Target, a HIT domain-containing protein from the Parcubacteria group: MDCIFCKIIAGEIPCHKVIENDQILAFLDIGPVSVGHTLFVPKRHAENLAVGSVEEAVDLMKAVYTTAPAIMKAVGASGYNLGMNHGLAAGQDVFHTHLHLMPRVDGVERAFVKMHPTQEELAKVAVKIRAEIAV

Starting design, a 65-residue minibinder: SRAELMQGFMQEMMDAPQRIDARIRREPGWSLNSPPARRGLREFNRILDRAERRLRRALAELAKQ

Folding the sequences together gives this model.
């Protein structure tokens, strides 16, 4: 499979991992719109929800809800936005089902302008999030 | 269509965490793994279970057509 997310799941391409179980891998977006912007990805390849299973959708949402509090605490956010499958019209570049979790701070205007953190900055954020999950 | 049913399920489930968290975080004593946080998780799981059952019924009905 020539999917970049499949390669990340297989360990062929590095990522800043947040959580992993048998069904789901979550890792930091490298062009985040907010600190802690995380992608939740089913490990089985499906281009979109229409071809994925109900079980995968359920597993995805469970992973999001159970992980979100740790992400919020690690980055000092008070809430988050969720987004999924922005589609070709919205500029989706990867055809592998994924859900965006975008941390937000009270009083900060919602923005979708991408940040450009270094790999070191991303690694530090991922370490903080994983430390909150392990507790 | 299947695509529409799956999208509706996900939209409902993406909306639920924000509603729950907005209420739960206002409770005294909220923190990670606190009693209010555990109640929020149970509420989410109930909503998810009901939504999954509705989705599976709708998909089964669609398959008859």

The site runs along a helical surface of the target, including V54, V58, M61, Y65 and P69, and extends onto strands bearing Y80, L82 and L99. The binder covers it with two helices and their connecting loop. All structures and effects described here are predictions from a structural model, plausible but untested by experiment. Each mutant is made from the working design, the best so far, and compared with it.

What does W to Y at position 30 do? This tryptophan in the binder's loop has no lasting contact with the target. The mutant is expected to be a stronger binder and becomes the working design. The tyrosine only grazes target P69, while binder N33 gains a hydrogen bond to the backbone of target V135, so the benefit may come from how the loop settles.

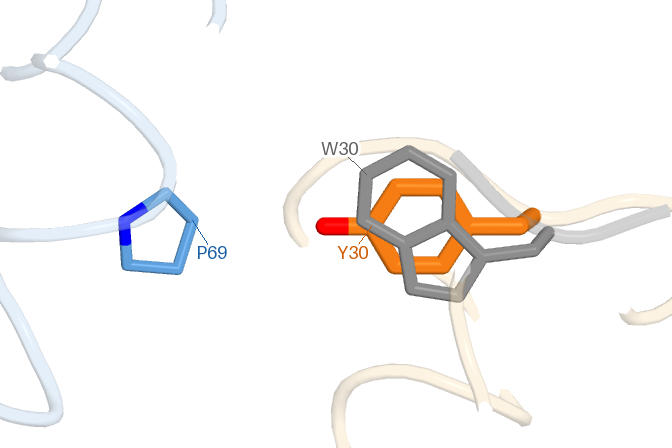
W to Y at position 30 near target P69, with the old side chain gray, the new one orange and target residues blue. In every panel, a dashed line is a polar contact in that particular model; only those that persist from model to model count as bonds in the text.

How does L to H at position 32 fare? The loop leucine rests against target P69, A70 and K73. Predicted binding is about the same, so leucine stays. Histidine trades A70 for packing against target E132 and a hydrogen bond to its backbone, a gain perhaps offset by contacts lost elsewhere with target Y65.

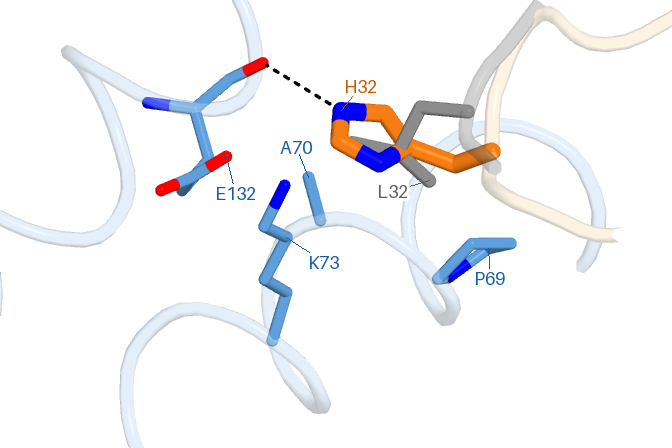
L to H at position 32, with target P69, A70, K73 and E132.

What about I to S at position 20? In the binder's first helix, this isoleucine lies against target Y65. A weaker binder is expected. Serine makes no steady contact, probably being too small and polar to cover the ring, and binder R25 loses its hydrogen bond to the backbone of target S78.

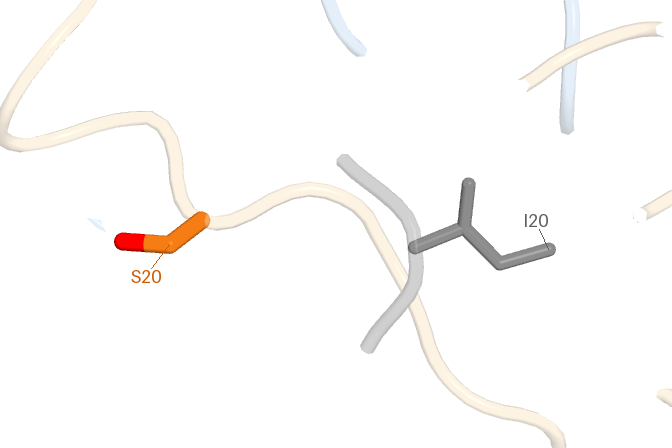
I to S at position 20, with the old binder overlaid on the new pose and no target residue near enough to draw.

What follows from L to M at position 41? The leucine meets target Y65 from the second helix. This mutant is expected to bind more weakly. Methionine touches both Y65 and target T66, but binder M14 loses target M84 while gaining G83, and binder L32 loses target A70. The longer side chain may nudge the binder out of its seat.

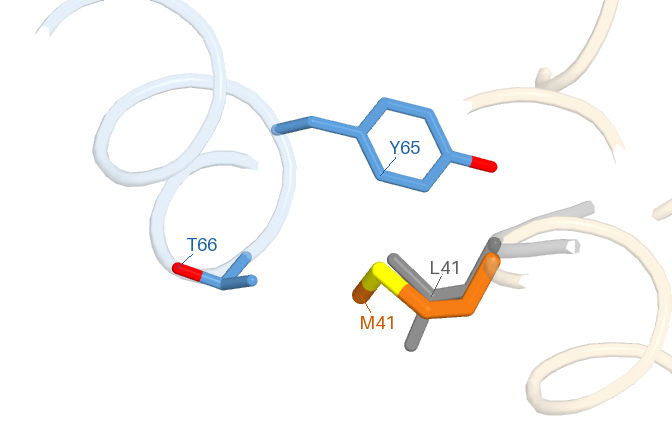
L to M at position 41, beside target Y65 and T66.

What happens with D to H at position 21? This first-helix aspartate touches target Y65 and hydrogen bonds to it. The result is expected to be a stronger binder, and the substitution joins Y30 in the working design. Histidine nestles among target Y65, P69, M72 and Y80, hydrogen bonding to Y80 and the backbone of Y65. Binder P17 and Q18 also gain backbone hydrogen bonds to target Y80, and binder L41 to target Y65. A ring that can both pack and hydrogen bond seems well suited to this tyrosine-lined patch.

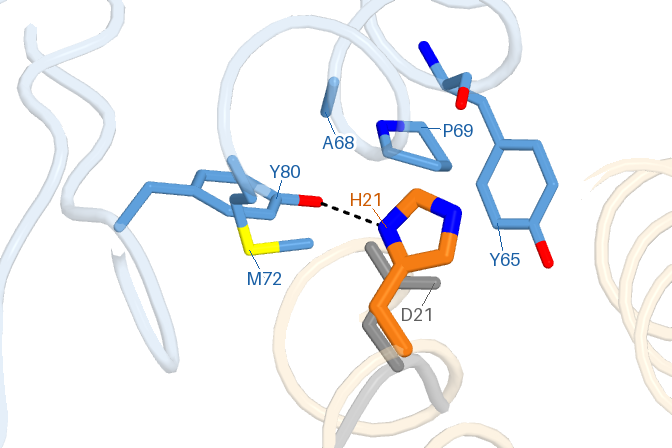
D to H at position 21, among target Y65, A68, P69, M72 and Y80.

How does I to A at position 24 compare? This first-helix isoleucine only brushes target Y65. Binding is expected to be much the same, and the working design stands. Alanine has no steady contact, suggesting that the light touch contributes little.

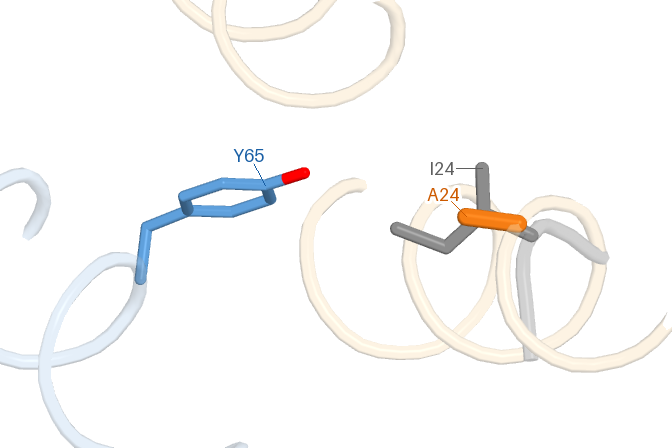
I to A at position 24, with target Y65.

What comes of G to V at position 40? The backbone of this second-helix glycine hydrogen bonds to target Y65. The mutant is expected to be a far weaker binder. That bond disappears, as do those from binder P17 and Q18 to target Y80. A branched side chain probably prevents the close approach that glycine allows.

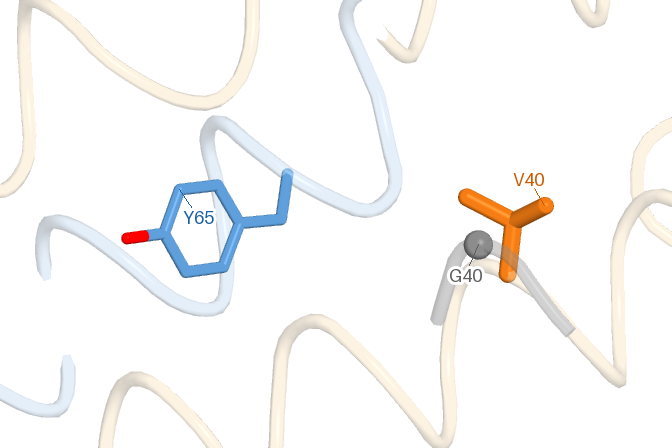
G to V at position 40, with target Y65.

And R to K at position 25? From the first helix, arginine touches target S78 and hydrogen bonds to its backbone. No real change in binding is predicted, so arginine remains. Lysine bonds to the backbones of target A77 and S78, and either long, positive side chain apparently serves.

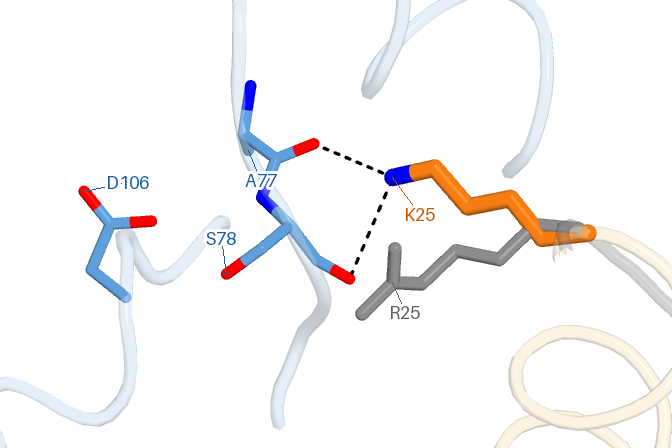
R to K at position 25, with target A77, S78 and D106.

What is the effect of Q to R at position 18? This first-helix glutamine leans on target Y80 and bonds to it through its own backbone. The mutant is expected to bind about equally well and is set aside. Arginine keeps both interactions and adds a hydrogen bond to the Y80 backbone, which may do little more than replace a bond to water.

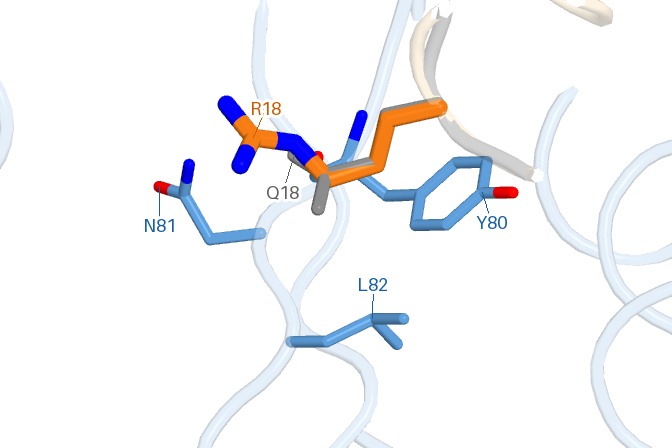
Q to R at position 18, near target Y80, N81 and L82.

Where does I to V at position 20 lead? The isoleucine sits against target Y65. Predicted binding holds level, and isoleucine is retained. Valine still reaches the ring, which serine does not, suggesting that a nonpolar contact matters here more than exact size.

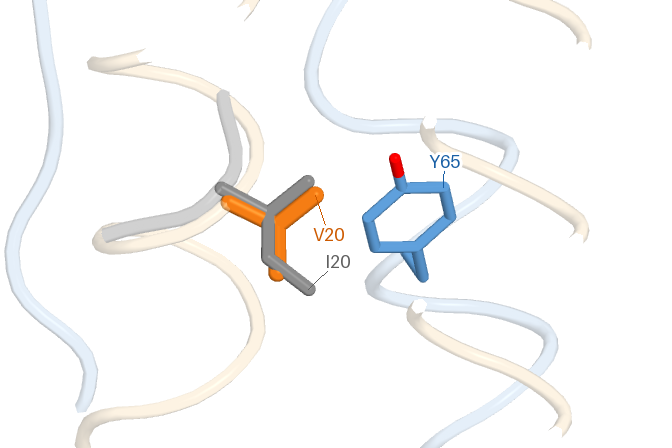
I to V at position 20, beside target Y65.

What does F to S at position 44 do? This second-helix phenylalanine spans target M61 and Y65. A much weaker binder is expected. Serine touches only Y65, binder P17 also loses M61, and the backbone bonds from binder P17 and Q18 to target Y80 vanish. Removing the ring likely leaves a hollow around which the interface shifts.

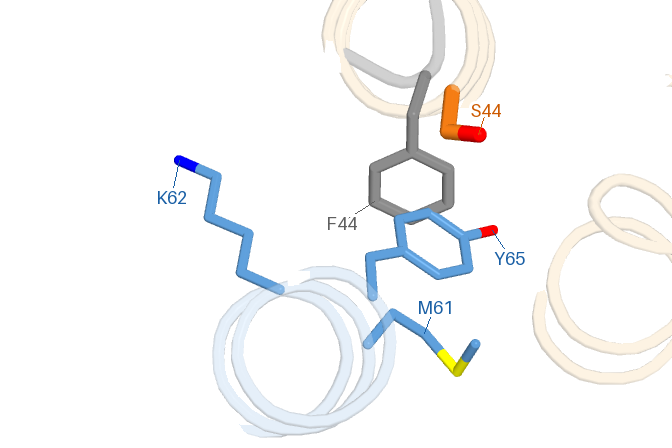
F to S at position 44, with target M61, K62 and Y65.

How about N to D at position 33? In the working design, this loop asparagine now only skims target V135. Expected binding is essentially unchanged, and asparagine stays. Aspartate makes no lasting contact, so the position appears peripheral.

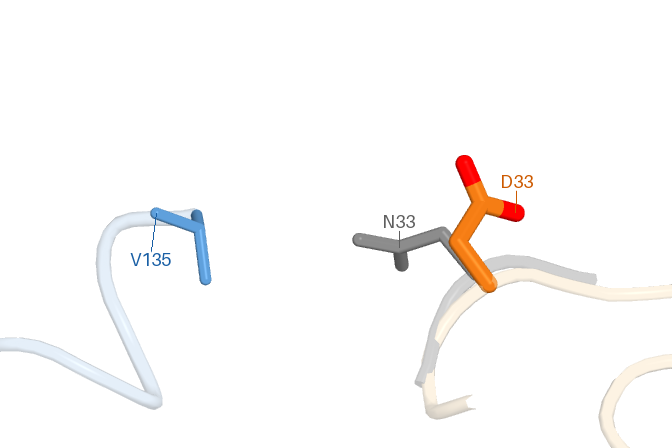
N to D at position 33, with target V135.

How does F to I at position 44 turn out? The phenylalanine covers target M61 and Y65. This mutant is expected to be a weaker binder. Like serine, isoleucine keeps only Y65, and the same backbone bonds to target Y80 are lost. Its nonpolar bulk may partly replace the ring, which would explain the smaller setback.

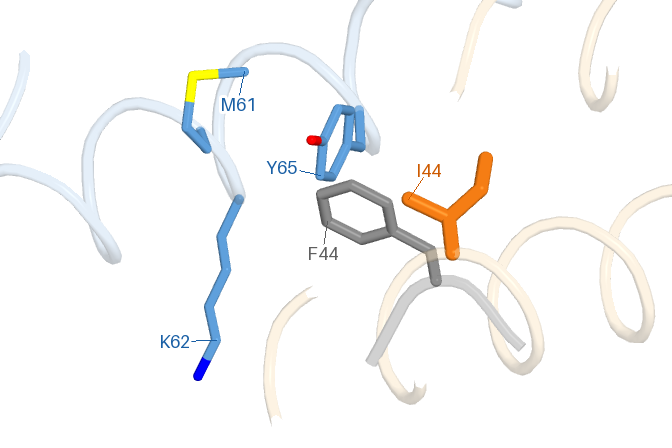
F to I at position 44, with target M61, K62 and Y65.

What happens with G to Y at position 40? Glycine's contact is its backbone hydrogen bond to target Y65. Binding is expected to be far weaker. Tyrosine loses that bond and scarcely reaches target P69, and binder P17 and Q18 lose their bonds to target Y80. As with valine, there seems to be no room for the side chain.

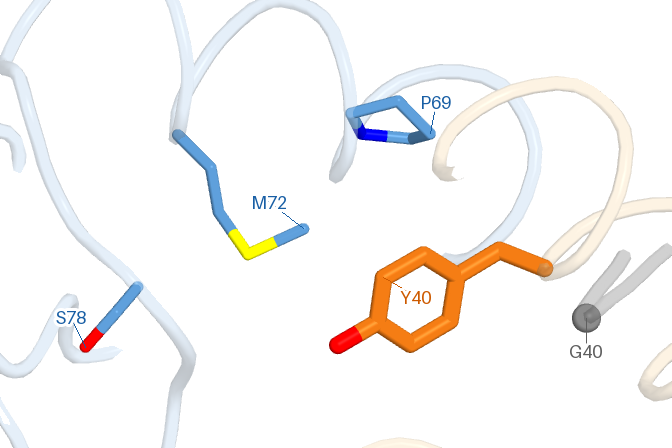
G to Y at position 40, with target P69, M72 and S78 and the old binder overlaid on the new pose.

What about L to D at position 41? Leucine meets target Y65 through both packing and a backbone hydrogen bond. A comparable binder is expected, and leucine is kept. Aspartate gives up the packing but preserves the bond and the surrounding contacts. Taken with methionine, this suggests that leaving the neighbours undisturbed matters more here than nonpolar contact.

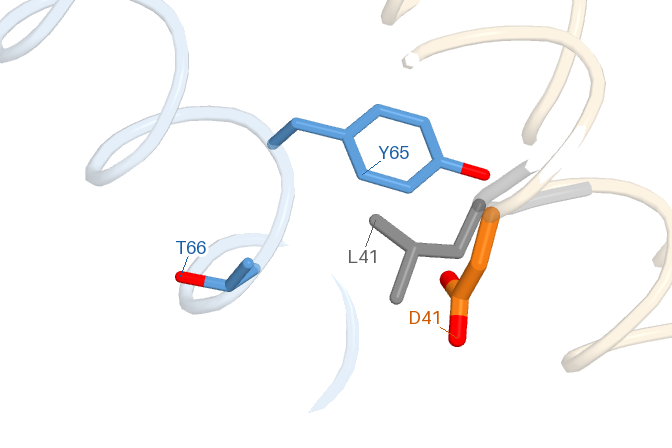
L to D at position 41, beside target Y65 and T66.

What follows from G to P at position 40? Here glycine links to target Y65 through its backbone. The mutant is expected to be a weaker binder. Proline retains that hydrogen bond, perhaps why it costs less than valine or tyrosine, but binder L41 loses its own bond to Y65 and binder P17 no longer rests against that residue.

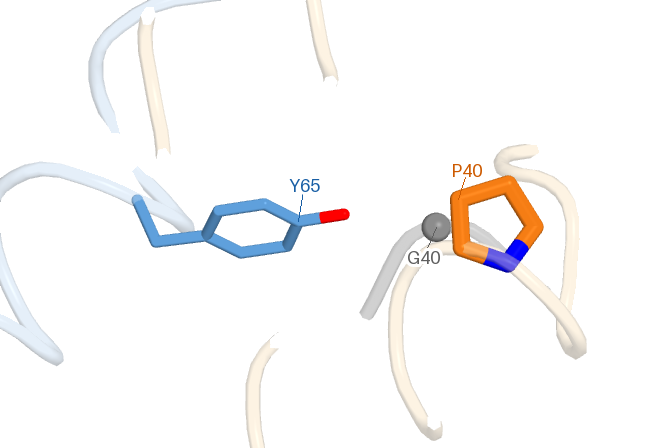
G to P at position 40, with target Y65.

How does L to F at position 48 fare? This second-helix leucine lies against target V58 and K62. Weaker binding is expected. Phenylalanine keeps both and reaches target M61, while binder P17 and F44 lose touch with M61. The larger ring probably crowds out better-placed neighbours.

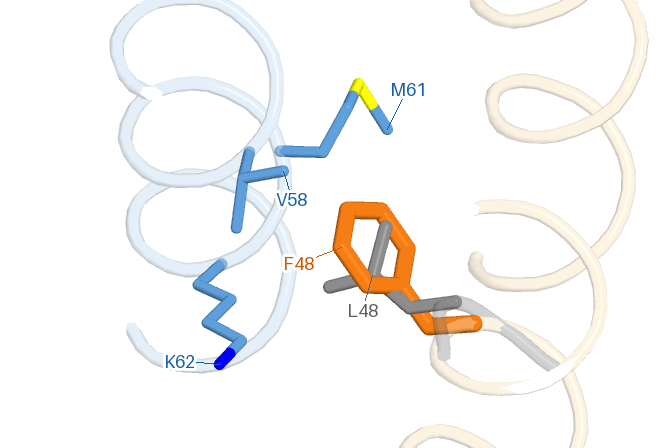
L to F at position 48, with target V58, M61 and K62.

The best design overall carries W to Y at position 30 and D to H at position 21, and is expected to be a far stronger binder than the starting design: SRAELMQGFMQEMMDAPQRIHARIRREPGYSLNSPPARRGLREFNRILDRAERRLRRALAELAKQ

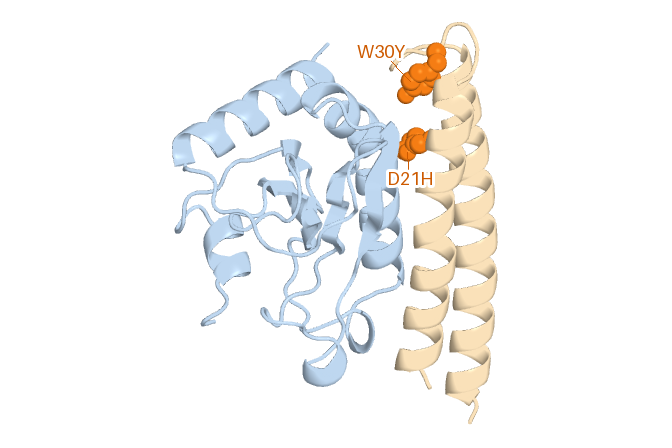
The final complex, with the target pale blue, the binder pale orange and side chains that differ from the start as orange spheres.

What, then, does this target want from a binder? The predictions favor a close fit around target M61, Y65 and Y80. On the binder, that means histidine at 21 to pack and hydrogen bond, phenylalanine at 44 to span M61 and Y65, glycine at 40 for a close backbone approach, and a nonpolar isoleucine or valine at 20. Leucine suits 48, and tyrosine is preferred to tryptophan at 30. Binder M6, M10, M13 and M14 cover further nonpolar surface, and binder R56 forms a salt bridge with target E55, though no mutant tests these.

Binder positions 18, 24, 25, 32 and 33 tolerate the substitutions tried, and 41 accepts aspartate. The predictions argue against replacing glycine at 40, removing the ring at 44, or using serine at 20, methionine at 41 or phenylalanine at 48. An added contact appears to be worth little if it displaces those around it.